Student: The target is an HTH HARE-type domain-containing protein from Mycoplasmatota. Its site mixes exposed hydrophobic side chains with charges of both signs, so how does an antibody Fv cover the greasy parts without burying a charge unpaired?

The target sequence is: MKTMLDVAIEFLLEKSGGSQYMEFDTIFDEVEAQLKPKWEKEAAQKELDYSKIRQNKIGELYRLLTVDSRFERNNQGLWITREGFE

The starting Fv is: VH: EVQLVQSGAEVKKPGASVKVSCKASGYTSTVDNIHWVRQAPGQGLEWIGGINRNTGYAKYRQKFQGRVTMTADTSTSTVYMELSSLRSEDTAVYYCARQVLDYDSDYLSILIGVWGQGTLVTVSS VL: DVQVTQSPSSLSASVGDRVTITCRSSQSIDHKYVGPELSWYLHKPGKAPQLLIYEASNRLSGVPDRFSGSGSGTDFTLTISSLQPEDFATYYCMQEYDKSFTFGQGTKVEIK

The predicted pose of the binder on its target:
Amino acid sequence: MKTMLDVAIEFLLEKSGGSQYMEFDTIFDEVEAQLKPKWEKEAAQKELDYSKIRQNKIGELYRLLTVDSRFERNNQGLWITREGFE
Amino acid sequence: EVQLVQSGAEVKKPGASVKVSCKASGYTSTVDNIHWVRQAPGQGLEWIGGINRNTGYAKYRQKFQGRVTMTADTSTSTVYMELSSLRSEDTAVYYCARQVLDYDSDYLSILIGVWGQGTLVTVSS
Amino acid sequence: DVQVTQSPSSLSASVGDRVTITCRSSQSIDHKYVGPELSWYLHKPGKAPQLLIYEASNRLSGVPDRFSGSGSGTDFTLTISSLQPEDFATYYCMQEYDKSFTFGQGTKVEIK
Repeated sequence: MKTMLDVAIEFLLEKSGGSQYMEFDTIFDEVEAQLKPKWEKEAAQKELDYSKIRQNKIGELYRLLTVDSRFERNNQGLWITREGFE
Repeated sequence: EVQLVQSGAEVKKPGASVKVSCKASGYTSTVDNIHWVRQAPGQGLEWIGGINRNTGYAKYRQKFQGRVTMTADTSTSTVYMELSSLRSEDTAVYYCARQVLDYDSDYLSILIGVWGQGTLVTVSS
Repeated sequence: DVQVTQSPSSLSASVGDRVTITCRSSQSIDHKYVGPELSWYLHKPGKAPQLLIYEASNRLSGVPDRFSGSGSGTDFTLTISSLQPEDFATYYCMQEYDKSFTFGQGTKVEIK
């Protein structure tokens, strides 16, 4: 099973060609689409609403992007892969 | 457990440069940023900048832009902070600190909780 | 840069007292996707800084539960519910904004 970061980096490289800035929400929607079955199992196992798990994943992905050197954010809060990363 | 070990104290004259090392023992991760923070006598803590150990990508506080360079040597697991054109105001204890991932509560948290022992740099004529 | 200002600059208290330290940011540091990027550190002479609280209110594992953090927007508080002799130190808030970090000027806590 792919990680959130695996999905995010693949999405940015494949969908934008690596050259287009994207909204965080757009990146997260793709991550959720691919990983939702896993997150639904997690919610059930922990006896939590899916919305609580989803909120935690939003924060987690955002934090990972802010510290991972493969990603950059511009002044408008849009995300891209860092120049020179392939 | 991760530890950060810094090089020893330095005495420098105004106008010189100093290069402080920080060796990270323990594991490495994909999030492997090292930050540098200093404290001058009688002053508070001041962030200087940070570097990703794996890529060498660095970001500096604007105040230090042009005088500071951070580099990483992956073969020795060591990062360096070099400060040039030293002034007496640069006398301080310089700390490196590691930005780490914490999965302890089922949530990813990213925090700066592991610090080196500090390196005293004295700038005097 | 965002500026952070601590209050008070110093205080004296007795063992067992409740101590409150405040940190005010020059602008709101709340994020759309995460909680406030505001941390609290303890610093003793000759020692490295020690992280106590991250994201305004999360206590680091191993930190005694007498330490708590609260606040949002521009106003943040560190509380020590029952001061102990080992809590004599200088306390700093630290704010992250756009990958830059700013420390408050510090609050020195002295035990009477």

Tutor: H: and L: mark the binder's heavy and light chains, each numbered sequentially, and target residues have no prefix. At the start, CDR-L1 lies against Y62, CDR-H3 covers R63, L64 and V67, and salt bridges reach D25, K46 and R63. All structures and outcomes here are computed, and none is confirmed by experiment.

Student: What happens with H:Y103R and L:H31D together?

Tutor: That mutant is a poorer predicted binder than the start. L:H31 rests against Y62 and hydrogen bonds to it, while H:Y103 has no steady contact. The mutant cannot be placed reliably, so its contacts are unknown. Losing the histidine ring may matter, but either mutation could be responsible.

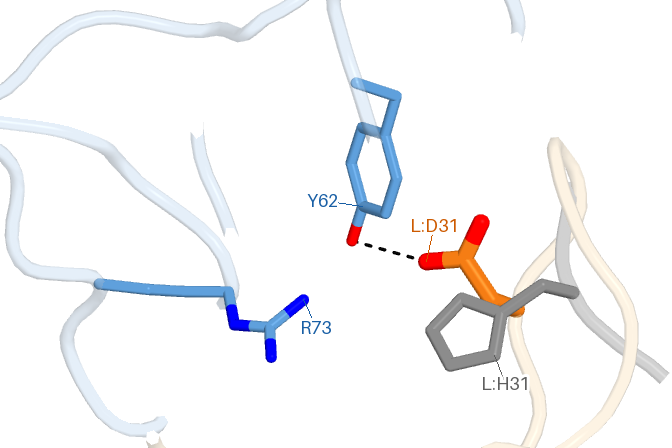
L:H31D is shown with Y62 and R73, with the old side chain gray, the new one orange and target residues blue. Each close-up shows one of several predicted models, with close polar atoms joined by dashes; some don't hold up in repeat predictions, and the text doesn't count them.

Student: And L:Y33F with L:V34Y?

Tutor: The pair gives a far poorer predicted binder, again without a trustworthy pose. Beforehand, L:Y33 lies against F24, D25, I58 and Y62 and hydrogen bonds to D25, while L:V34 fits against G59, Y62 and R63. One mutation removes a hydroxyl and the other adds a bulky ring, and this mutant cannot separate them.

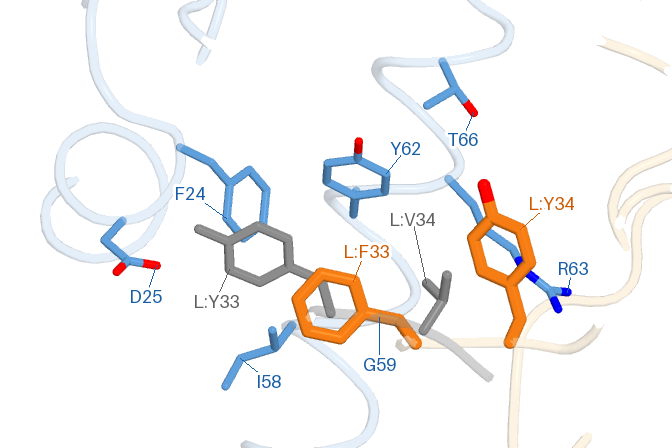
L:Y33F and L:V34Y are shown with F24, D25, I58, G59, Y62, R63 and T66.

Student: What does L:Y97D do in CDR-L3?

Tutor: It makes a better predicted binder, which becomes the running best. Neither the tyrosine nor the aspartate touches the target consistently at this stage, so the contacts leave the gain unexplained.

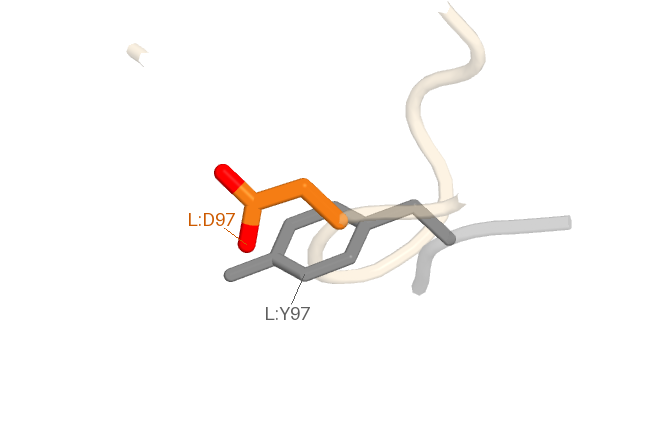
L:Y97D is shown, with no target residue near enough to draw.

Student: Building on that, what about H:I110E in CDR-H3?

Tutor: This is a poorer predicted binder than the running best. Isoleucine sits against R63 and V67, whereas glutamate finds no lasting contact, even with the arginine. H:Y107 also loses R63, although H:L101 picks up L64 and V67. The position seems to need a nonpolar surface more than a complementary charge.

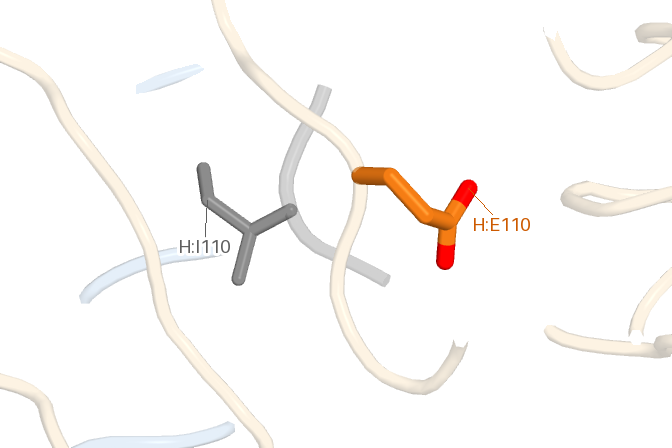
H:I110E is shown with the old binder laid onto the new pose and no target residue within drawing range.

Student: How does L:E55Y fare in CDR-L2?

Tutor: It yields a poorer predicted binder. The glutamate's salt bridge to R63 gives way to a hydrogen bond and packing from tyrosine, and the H:D106 backbone gains a bond to N56. Those neutral contacts apparently fail to replace the charge pair.

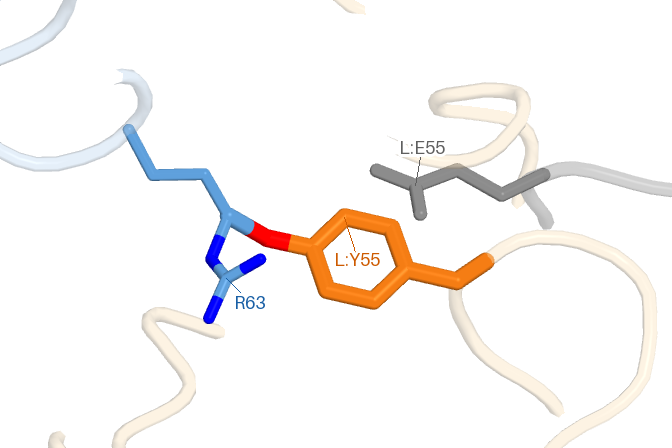
L:E55Y is shown with R63.

Student: Suppose CDR-H3 takes both H:L108G and H:I110G?

Tutor: A poorer predicted binder results. Position H:108 loses L64, and H:110 goes from covering R63 and V67 to grazing V67. The pose shifts, H:L101 reaches V67, and H:Y107 loses its hydrogen bond to R63. Glycines remove hydrophobic surface and can loosen a loop, either of which could explain the loss.

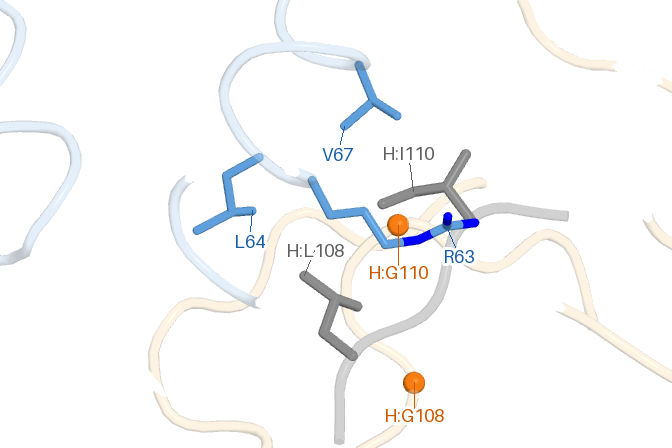
H:L108G and H:I110G are shown with R63, L64 and V67.

Student: What about L:E55D?

Tutor: Predicted binding is about the same, so the running best stays. Aspartate is shorter but still forms the salt bridge to R63. Set beside the tyrosine result, this suggests that charge matters more than length here.

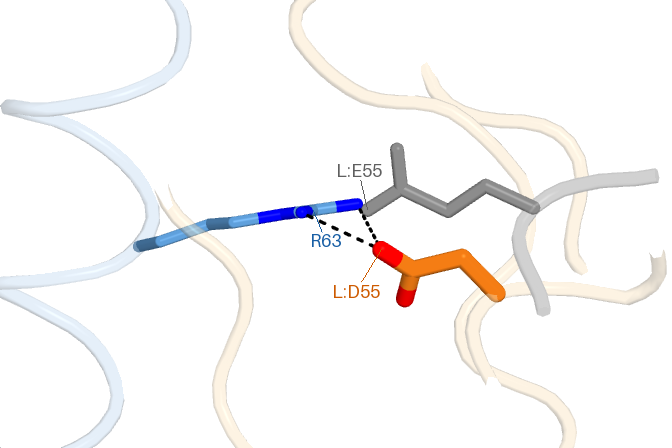
L:E55D is shown with R63.

Student: And L:V34M in CDR-L1?

Tutor: It is a comparable predicted binder and is not kept. Methionine lies against Y62 and R63, as valine does in the running best. Elsewhere, H:I110 gains L64 and H:Y107 loses its bond to R63. A flexible nonpolar chain seems acceptable in this spot.

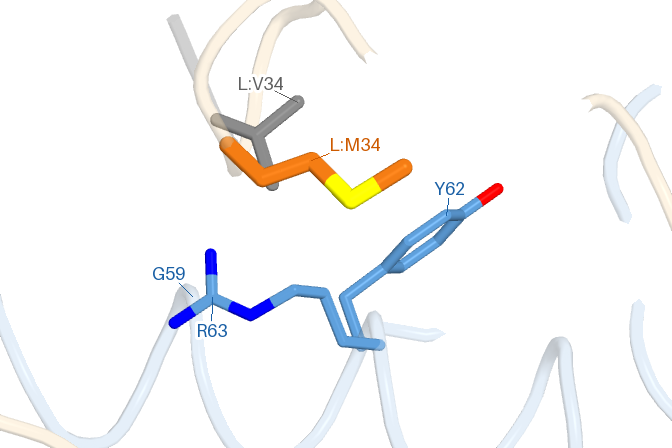
L:V34M is shown with G59, Y62 and R63.

Student: What comes of L:D98T in CDR-L3?

Tutor: The mutant is neither a better nor a poorer predicted binder. Aspartate only brushes R73, while threonine packs against it and adds a hydrogen bond, and H:L108 gains contact with R63. Extra contacts need not improve a design, and the aspartate stays.

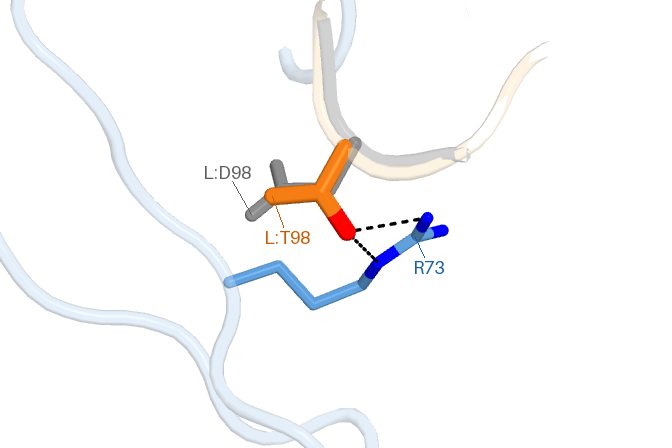
L:D98T is shown with R73, with the old binder laid onto the new pose.

Student: How about H:I110G combined with L:K32Y?

Tutor: That is a far poorer predicted binder. It removes both the isoleucine that covers R63 and V67 and the CDR-L1 lysine that pairs with D25, and no dependable pose emerges. Weakening two separate parts of the interface may be too much, but the lysine's own share is unknown.

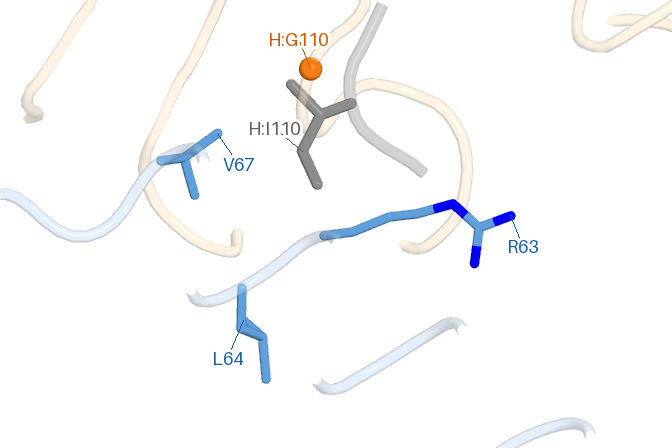
H:I110G is shown with R63, L64 and V67, with the mutant laid onto the earlier design's pose.

Student: What does H:D106T do in CDR-H3?

Tutor: It leaves predicted binding essentially unchanged and is dropped. In this running best the aspartate has no stable partner, and threonine merely skims N56. H:Y107 loses its hydrogen bond to R63 at no evident cost.

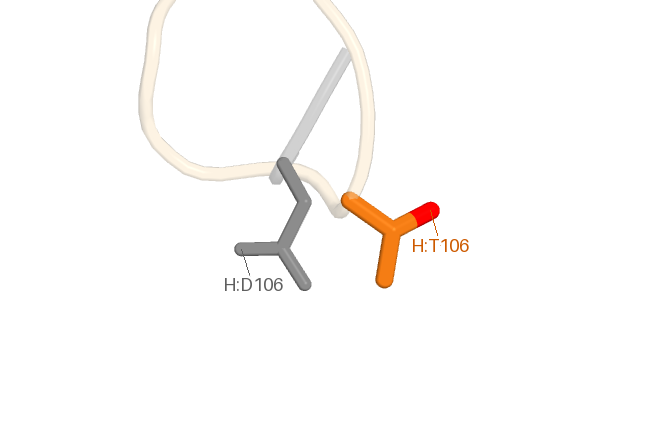
H:D106T is shown, with no target residue close enough to appear.

Student: And L:G35P in CDR-L1?

Tutor: This mutant is a better predicted binder, so L:G35P joins L:Y97D in the running best. Glycine and proline both make only glancing contact with R63, but H:L101 now meets L64 and L:D98 settles against R73. Proline restricts the backbone, so it may steady a useful loop shape, though that is an inference.

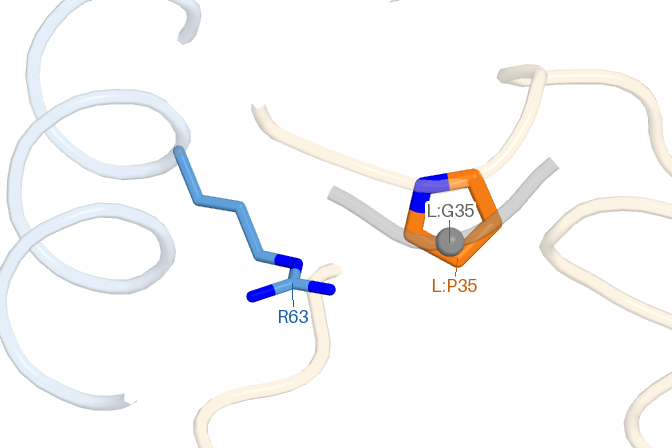
L:G35P is shown with R63.

Student: What follows from H:V31I with H:Q99V?

Tutor: They give a similar predicted binder, and neither is carried forward. In CDR-H1, isoleucine keeps V67 and extends to D68, while in CDR-H3 valine touches V67 as lightly as glutamine does. H:T30 gains hydrogen bonds to D68 and S69, but H:L101 leaves L64, so the changes may offset each other.

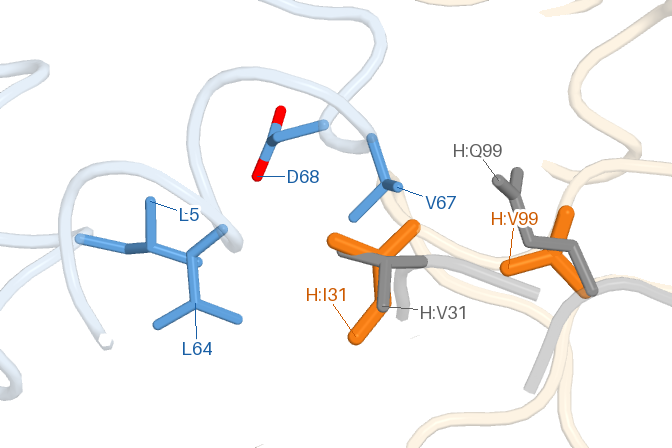
H:V31I and H:Q99V are shown with target residues L5, L64, V67 and D68.

Student: What about L:Y33F on its own?

Tutor: As a predicted binder it is level with the running best, which keeps its tyrosine. Phenylalanine preserves the packing against F24, D25, I58 and Y62 without the hydrogen bond to D25, and H:L101 slips off L64. The hydroxyl looks dispensable, which casts suspicion on L:V34Y in the earlier pair, although the background differs.

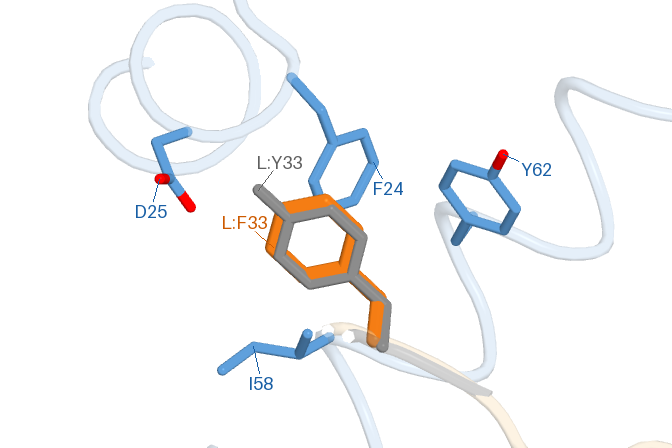
L:Y33F is shown with F24, D25, I58 and Y62.

Student: And H:D106N together with L:V34Y?

Tutor: The combination is a poorer predicted binder. H:D106 now pairs with K46 while sitting near the like charge of E42, and asparagine instead packs and hydrogen bonds with K46. Tyrosine at L:34 keeps Y62 and R63 but loses G59, and L:K99 gains a backbone bond to T66. Both mutants containing L:V34Y lose ground, so the ring may fit badly, but it never appears alone and the lost salt bridge could contribute.

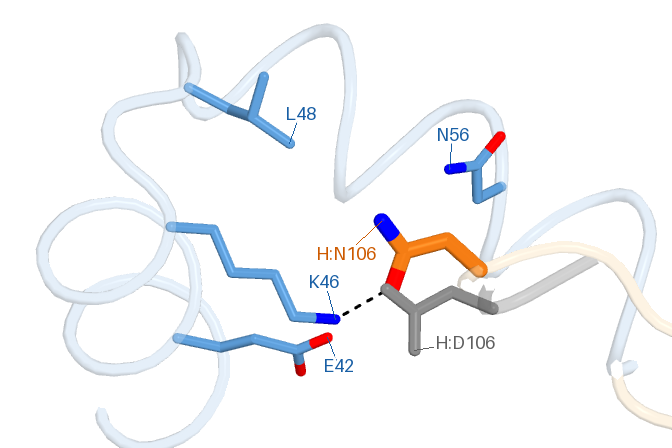
H:D106N is shown with target residues E42, K46, L48 and N56.

Student: How does H:Y107R fare alongside L:E55D?

Tutor: Predicted binding hardly moves, and the running best stands. H:Y107 lies against R63 and hydrogen bonds to it, whereas arginine only grazes N56. L:D55 maintains the salt bridge to R63, and H:L101 loses L64. The tyrosine's hold on R63 appears optional in this setting.

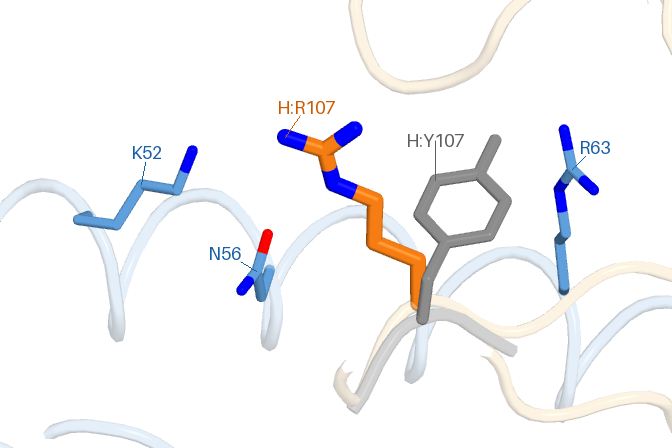
H:Y107R is shown with K52, N56 and R63.

Student: What about H:N52D with L:D98N?

Tutor: Together they make a better predicted binder, and both enter the running best. In CDR-H2, aspartate keeps the asparagine's contact with S69 and adds a hydrogen bond to it. L:N98 packs against R73 and bonds to its backbone, just as L:D98 does. The new bond to S69 is a plausible cause, but neither mutation is isolated.

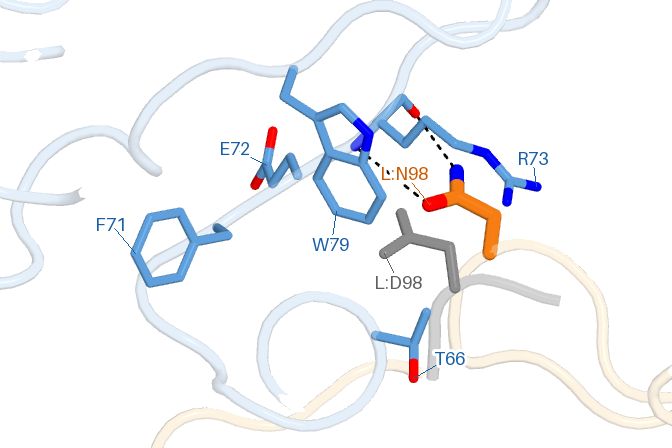
L:D98N is shown with T66, F71, E72, R73 and W79.

Student: And H:L108I in CDR-H3?

Tutor: It is a poorer predicted binder, so leucine stays. Leucine touches E60, R63 and L64 and bonds to R63 through its backbone, while isoleucine retains only E60. H:Y103 also loses E60, and H:D52 comes near the like charge of D68, though H:D106 moves clear of E42. Branching closer to the backbone probably spoils the fit despite the equal size.

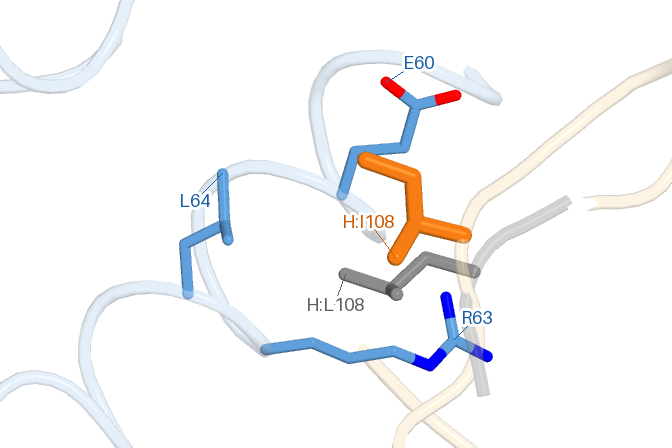
H:L108I is shown with E60, R63 and L64.

Student: Which design is best overall?

Tutor: The one carrying L:Y97D, L:G35P, H:N52D and L:D98N. It is a far better predicted binder than the start, with a confidently modelled interface. In it, L:D97 forms a salt bridge with R73, a contact absent when that mutation first appears.

Its sequence is: VH: EVQLVQSGAEVKKPGASVKVSCKASGYTSTVDNIHWVRQAPGQGLEWIGGIDRNTGYAKYRQKFQGRVTMTADTSTSTVYMELSSLRSEDTAVYYCARQVLDYDSDYLSILIGVWGQGTLVTVSS VL: DVQVTQSPSSLSASVGDRVTITCRSSQSIDHKYVPPELSWYLHKPGKAPQLLIYEASNRLSGVPDRFSGSGSGTDFTLTISSLQPEDFATYYCMQEDNKSFTFGQGTKVEIK

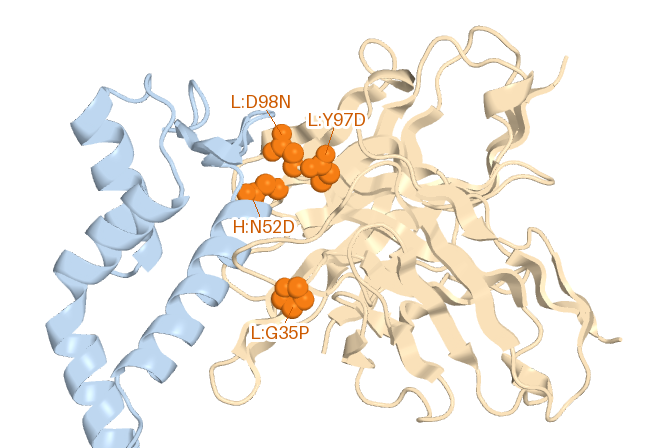
The whole final complex is shown with the target pale blue, the binder pale orange and side chains that differ from the start as orange spheres.

Student: So what does this target want from a binder?

Tutor: The predictions favor aliphatic side chains over R63, L64 and V67, specifically leucine at H:108 and isoleucine at H:110, with an acid of either length at L:55 to pair with R63. Around Y62, they favor an aromatic ring at L:33, valine or methionine at L:34, and proline at L:35. L:H31 and L:K32 seem worth keeping for Y62 and D25, though that evidence comes only from paired mutations.

At the edges, they favor aspartate at L:97 near R73, and the combination of H:D52 at S69 with L:N98 at R73. They disfavor glutamate at H:110, isoleucine at H:108, glycines at both positions, tyrosine in place of the L:55 acid, and probably a bulky ring at L:34.